Changing an antibody against an ABM domain-containing protein

The target is an ABM domain-containing protein from Methanomicrobiales.

Target sequence: MPGIPDTPPRTRSPWPGRCSLEILVMPTIAPLAHIVTLTIRVRPAFIDRMRVIAHELLVSSRKEDGCIIYLTAESTETGGLFLITSVWRDQQAYETHRYSPYVRAFESQIAPEVLHGAASSKTWRNLG

Starting antibody Fv, numbered sequentially along each chain: VH: EVQLVQSGAEVKKPGESLKISCKGSGYTFTSHYLGWVRQMPGKGLEWMGIIFPLLDSKRYSPSFQGQVTISADKSISTAYLQWSSLKASDTAMYYCAREDSDILTMLFWGQGTLVTVSS VL: DIVMTQSPDSLAVSLGERATINCKSSQSLYYSPLKRNFLAWYQQKPGQPPKLLIYWASTRASGVPDRFSGSGSGTDFTLTISSLQAEDVAVYYCQQDAKLPFTFGQGTKVEIK

All structures and binding outcomes here are computed predictions, and none comes from an experiment.

The first design carries H:Leu104Tyr (H: and L: mark the antibody's heavy and light chains, and residues without a prefix are the target's). Under this change, predicted affinity falls sharply. The original leucine, in CDR-H3, rests against Pro101, Arg104 and Ala105 and forms a backbone hydrogen bond with Arg104. With tyrosine, no reliable bound arrangement emerges, so there are no new contacts to compare. The larger ring may not fit where leucine does. The starting antibody remains the current lead.

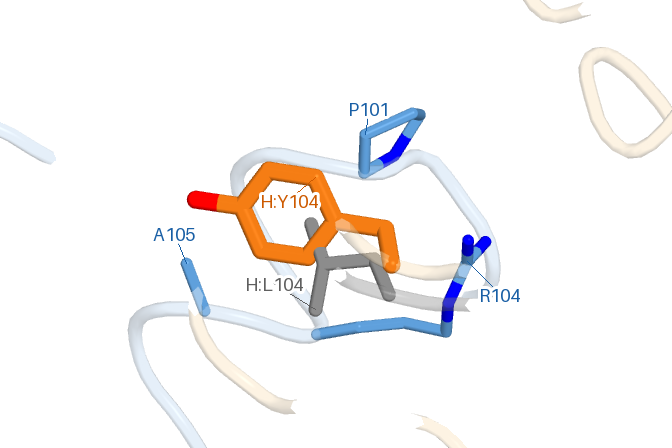
H:Leu104Tyr beside target Pro101, Arg104 and Ala105, with the old side chain in gray, the new one in orange and the target's residues in blue. Dashes in these pictures mark polar contacts in a single prediction; the text goes by what most predictions agree on, which may be fewer bonds.

The H:Tyr33Leu variant is predicted to bind less avidly than the current lead. This CDR-H1 tyrosine hydrogen bonds to Arg98 and Glu107 while lying against Tyr99, Arg104 and Glu107. Leucine only grazes Arg104. New contacts from H:Thr28 to Ala111 and from H:Ser31 to the Ile110 backbone do not make up the difference. The site probably needs tyrosine's combination of a flat ring and a polar tip, and the change is dropped.

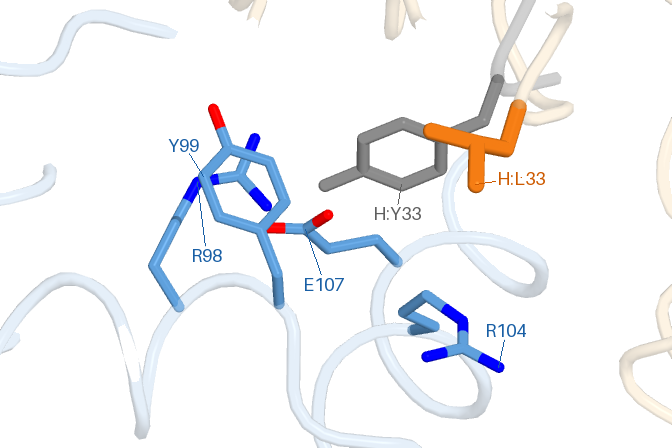
H:Tyr33Leu with target Arg98, Tyr99, Arg104 and Glu107.

According to the structural model, L:Tyr31Ser increases binding. The tyrosine, in CDR-L1, lies across Ser100, Pro101 and Tyr102, whereas serine just brushes Pro101. Nearby, L:Pro33 gains contact with Tyr102, and farther away H:Lys58 loses its backbone hydrogen bond to Tyr99. Removing the bulky ring may let the loop settle more comfortably against the helix, which would explain how a side chain can touch the target without helping. This design becomes the current lead, and L:Ser31 is carried forward.

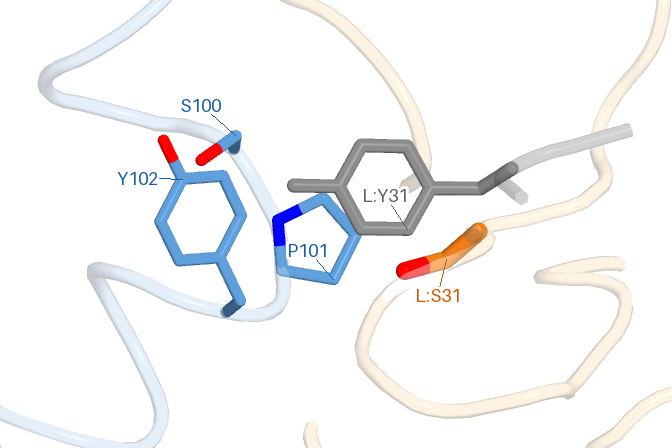
L:Tyr31Ser with target Ser100, Pro101 and Tyr102.

The H:Thr28Leu change is expected to hurt binding. Both side chains sit against Pro112 from this CDR-H1 position, so the contacts do not explain the loss. One possibility is that the larger, nonpolar leucine finds no extra surface to cover and is left partly exposed to water. Threonine stays.

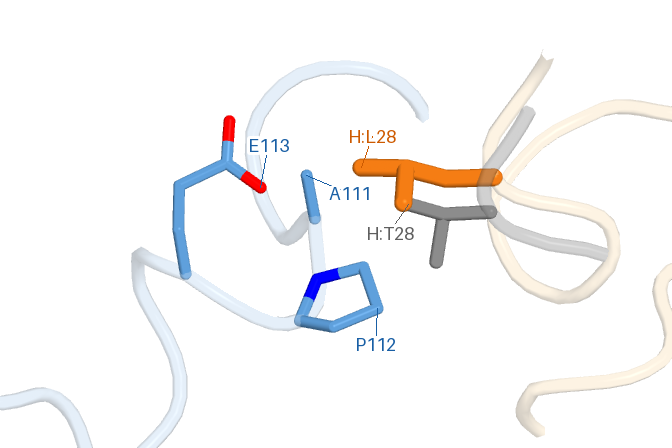
H:Thr28Leu with target Ala111, Pro112 and Glu113.

Our model suggests that H:Leu55His has little effect on recognition of the target. In the current lead, this CDR-H2 leucine touches Ala119 on a strand. Histidine instead meets the helical Glu107, while H:Leu54 loses Ile110 and Leu115, and H:Thr28 loses Pro112. A polar ring is a reasonable neighbor for a glutamate, so the new contact may offset the lost ones. With no clear gain, the current lead keeps leucine.

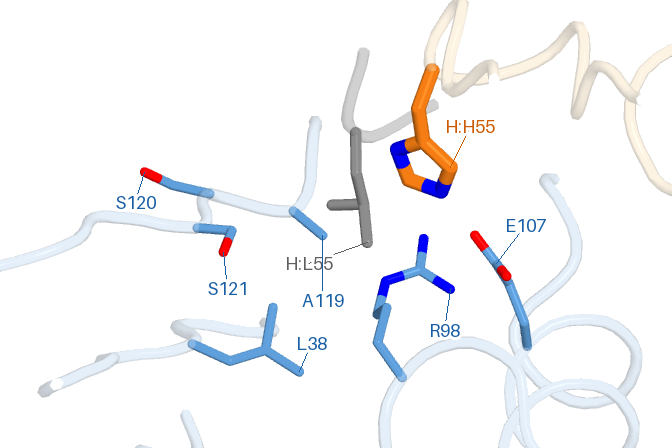
H:Leu55His with target Leu38, Arg98, Glu107, Ala119, Ser120 and Ser121.

Under H:Ser31Gly, predicted affinity holds roughly steady. The serine, in CDR-H1, rests on Ala111, and glycine, which has no side chain, makes only glancing contact with Ser108 and Pro112. Serine's contact therefore seems to contribute little. The change is not kept.

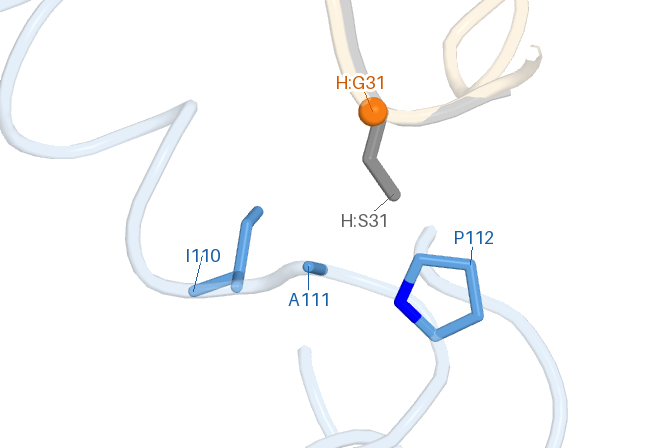
H:Ser31Gly with target Ile110, Ala111 and Pro112.

The L:Phe38Tyr variant is likely, by the model's estimate, to bind less avidly than the current lead. Either ring lies against Pro101 from this CDR-L1 position, a common pairing because proline offers a compact nonpolar face. The contacts alone give no reason for the decline. Tyrosine's hydroxyl gains no hydrogen bond to the target and may be awkward to accommodate, so phenylalanine remains.

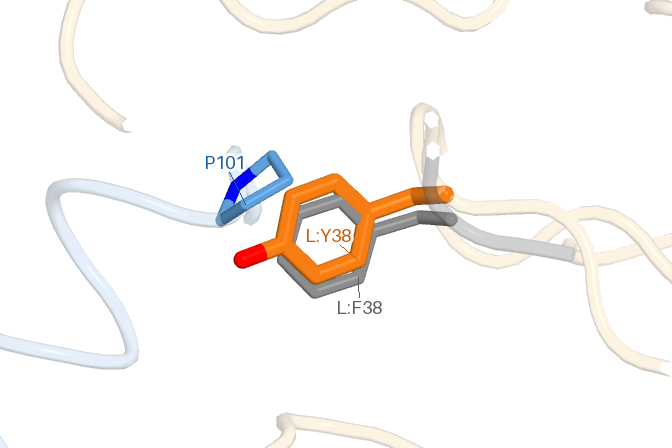
L:Phe38Tyr with target Pro101.

According to the structural model, L:Phe102Glu decreases binding. The CDR-L3 phenylalanine lies against Arg104. Glutamate might look like a natural partner for arginine, but it makes no lasting contact with the target, and the backbone hydrogen bond from H:Leu104 to Arg104 disappears too. Arg104 already has a salt bridge with H:Glu99, and it probably benefits more from a ring that holds it in place than from another negative charge. The current lead is unchanged.

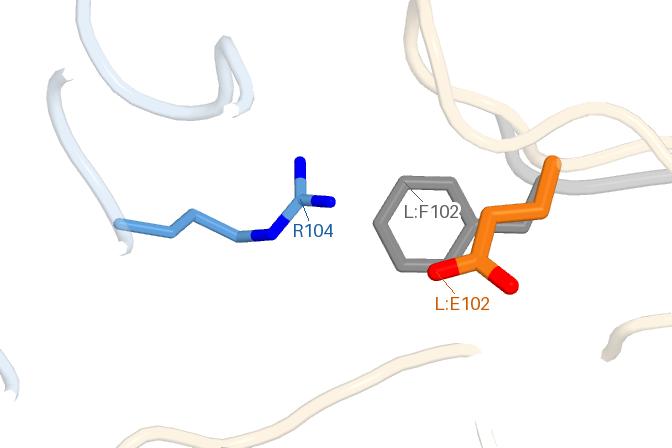
L:Phe102Glu with target Arg104.

The L:Phe38Ile change is predicted to hurt binding. Isoleucine still reaches Pro101, but the backbone hydrogen bond between H:Leu104 and Arg104 is lost. H:Leu104 also touches Pro101, so replacing a flat ring with a branched side chain may disturb the fit that these antibody residues share. Being nonpolar is apparently not enough here, and the change is discarded.

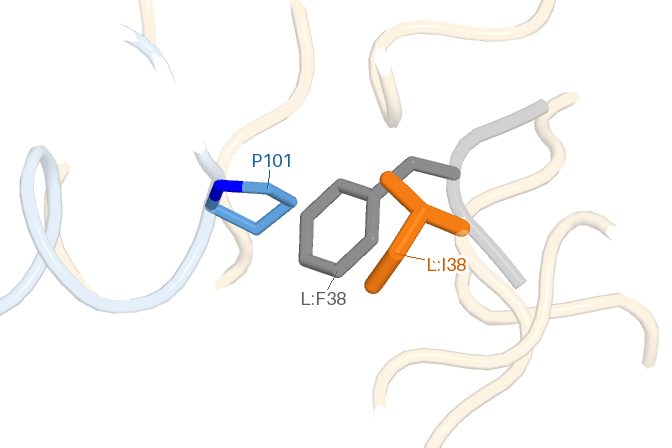
L:Phe38Ile with target Pro101.

Our model suggests that H:Phe52Trp hinders recognition of the target. Phenylalanine at this CDR-H2 position sits against Glu107. Tryptophan keeps that contact and extends to Ile110, so lost contact cannot account for the result. The larger ring system may crowd its neighbors or adopt a strained orientation. The current lead retains phenylalanine.

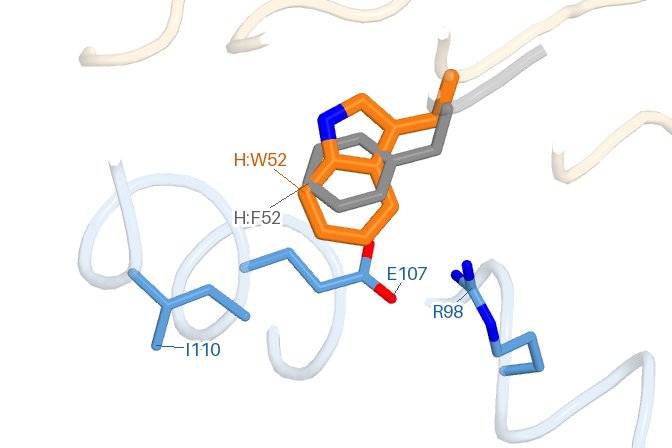
H:Phe52Trp with target Arg98, Glu107 and Ile110.

Under H:Ser101Asp, predicted affinity goes down. The serine, in CDR-H3, only skims Ser108, and aspartate presses more closely against it. That closer approach brings no hydrogen bond or salt bridge with the target. A charged group is costly to pull out of water unless it finds a partner, which may explain the decline. Serine stays.

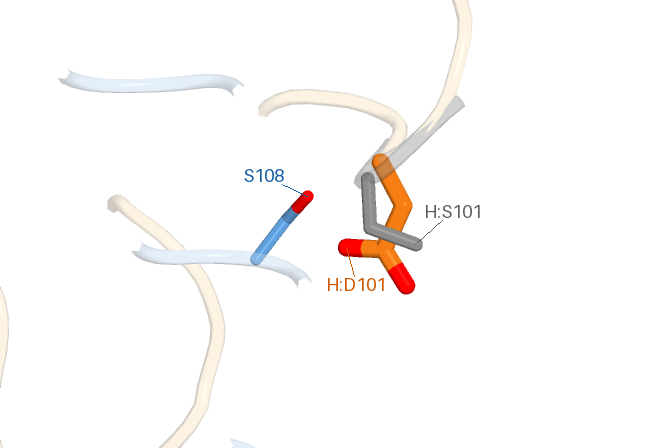
H:Ser101Asp with target Ser108.

The H:Ser57Gly variant is expected to bind about as well as the current lead. This CDR-H2 serine hydrogen bonds to Arg98, while glycine merely brushes Arg98 and Tyr99. The bond appears dispensable, perhaps because H:Tyr33 also engages Arg98 or because water can take the hydroxyl's place. The change offers no advantage and is not carried forward.

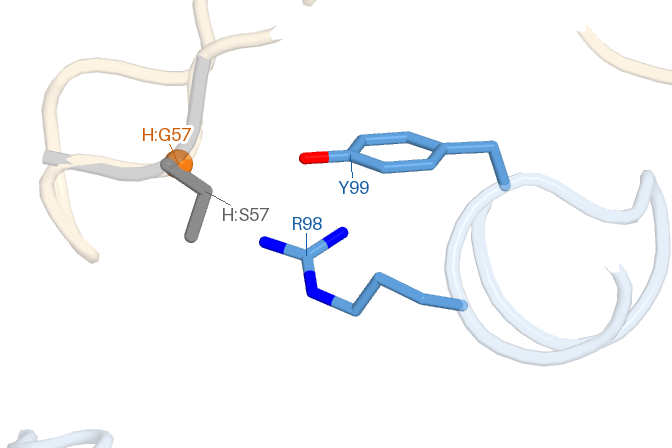
H:Ser57Gly with target Arg98 and Tyr99.

The next design revisits H:Leu104Tyr, now alongside L:Ser31, and according to the structural model it greatly decreases binding. This time there is a bound arrangement to inspect. Tyrosine keeps the backbone hydrogen bond to Arg104 and the contact with Ala105, but gives up leucine's close fit against Pro101 and Arg104. The poor result in both backgrounds suggests that the shape of the side chain matters, and that the backbone bond cannot compensate for a mismatch. Leucine is retained.

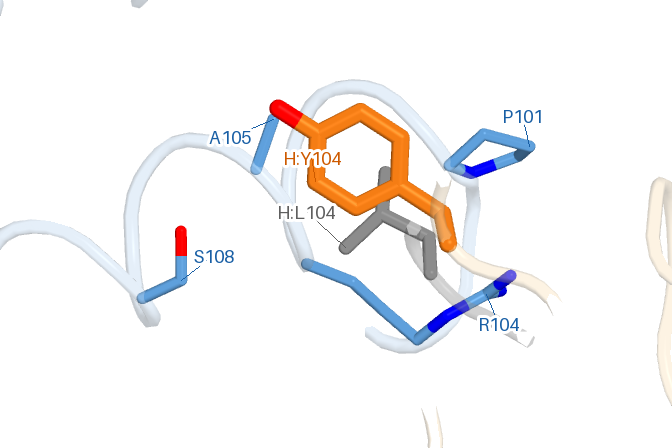
H:Leu104Tyr with target Pro101, Arg104, Ala105 and Ser108.

The L:Phe38Val change is predicted to hurt binding badly. Valine still touches Pro101, and H:Lys58 regains its backbone hydrogen bond to Tyr99, but H:Leu104 loses its bond to Arg104, as it does with isoleucine. Tyrosine, isoleucine and valine all contact Pro101 and all fall short, the smallest by the widest margin. The likely reading is that this space closely matches phenylalanine, with little tolerance for either less bulk or an added hydroxyl. The current lead stands.

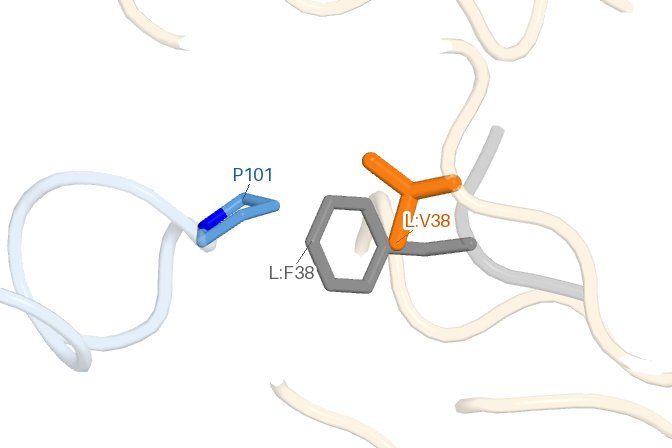
L:Phe38Val with target Pro101.

Our model suggests that L:Pro33Ala hinders recognition of the target. In the current lead, this CDR-L1 proline rests against both Ser60 and Tyr102, while alanine keeps only Tyr102. Proline also restricts the backbone, so the loss may reflect a looser loop as well as a smaller contact surface. Proline stays.

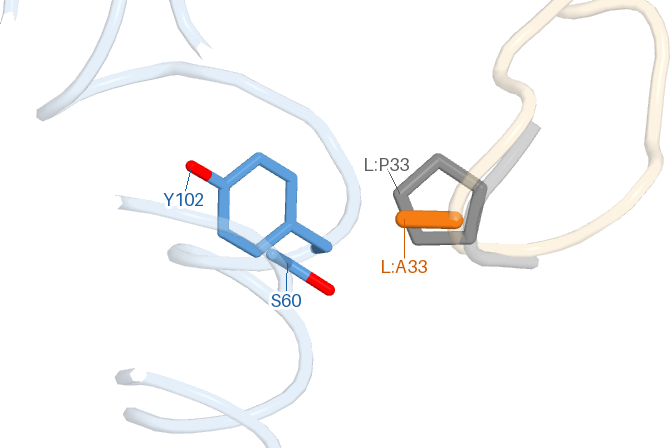
L:Pro33Ala with target Ser60 and Tyr102.

Under H:Ser31Thr, predicted affinity goes up. Threonine rests on Ala111 as serine does, but adds a methyl group, which suits a small nonpolar neighbor. The surrounding contacts shift: H:Leu54 gains Ala111 and loses Ile110 and Leu115, and H:Thr28 leaves Pro112. Since glycine is about as good as serine here, the benefit plausibly comes from the added methyl and a snugger fit around Ala111, although the contacts do not settle this. The design becomes the current lead, carrying H:Ser31Thr/L:Tyr31Ser.

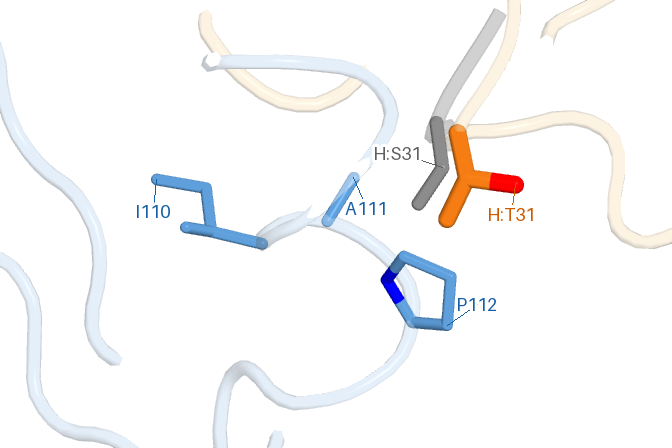
H:Ser31Thr with target Ile110, Ala111 and Pro112.

The H:Tyr33Trp variant is predicted to bind far less avidly than the current lead. Tryptophan lies against Arg98, Tyr99 and Arg104, but lacks tyrosine's hydrogen bonds to Arg98 and Glu107. The disruption spreads to CDR-H3, where H:Glu99 no longer nestles against Arg104 and H:Leu104 loses its backbone bond to that residue. Both leucine and tryptophan forfeit the hydroxyl's interactions, and tryptophan's bulk may additionally unsettle Arg104. The change is dropped.

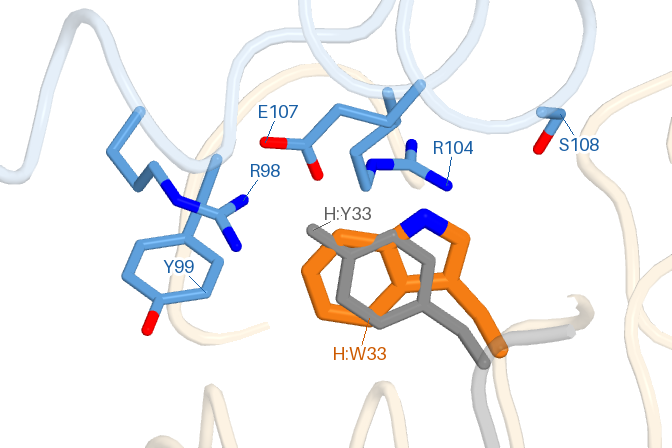
H:Tyr33Trp with target Arg98, Tyr99, Arg104, Glu107 and Ser108.

The best design overall is H:Ser31Thr/L:Tyr31Ser. It is predicted to bind far better than the starting antibody, and its interface is modelled with confidence.

Final sequence: VH: EVQLVQSGAEVKKPGESLKISCKGSGYTFTTHYLGWVRQMPGKGLEWMGIIFPLLDSKRYSPSFQGQVTISADKSISTAYLQWSSLKASDTAMYYCAREDSDILTMLFWGQGTLVTVSS VL: DIVMTQSPDSLAVSLGERATINCKSSQSLYSSPLKRNFLAWYQQKPGQPPKLLIYWASTRASGVPDRFSGSGSGTDFTLTISSLQAEDVAVYYCQQDAKLPFTFGQGTKVEIK

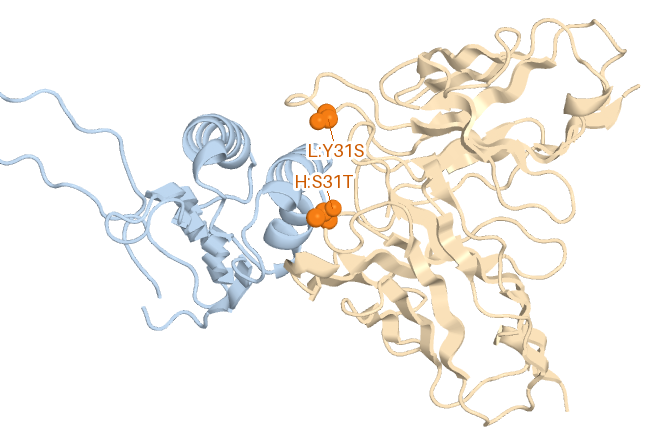
The whole final complex, with the target in pale blue, the antibody in pale orange and the side chains that differ from the start as orange spheres.

The predictions favor a binder that fits closely around the target's largely helical stretch from Glu95 to Ala111, with Arg104 at its center. That arginine takes a salt bridge from H:Glu99, backbone hydrogen bonds from H:Leu104 and L:Asp97, and close contact from H:Tyr33 and L:Phe102. The model prefers tyrosine at H:33, where it also hydrogen bonds to Arg98 and Glu107, leucine at H:104 against Pro101 and Ala105, and phenylalanine at L:38, L:102 and H:52, facing Pro101, Arg104 and Glu107 respectively. H:Arg59 forms a salt bridge with Glu95, but like H:Glu99 and L:Asp97 it is never varied, so its importance is untested.

Around this core, the predictions favor modest side chains: serine at L:31, proline at L:33 against Ser60 and Tyr102, and threonine at H:31 against Ala111. H:55 tolerates histidine and H:57 tolerates glycine. They disfavor larger rings at H:33, H:52 and H:104, leucine at H:28 or H:33, tyrosine or smaller branched residues at L:38, and acidic side chains at H:101 and L:102. Added contact alone is a poor guide to predicted binding, and the favored changes are those that refine the edges while leaving the arrangement around Pro101 and Arg104 intact.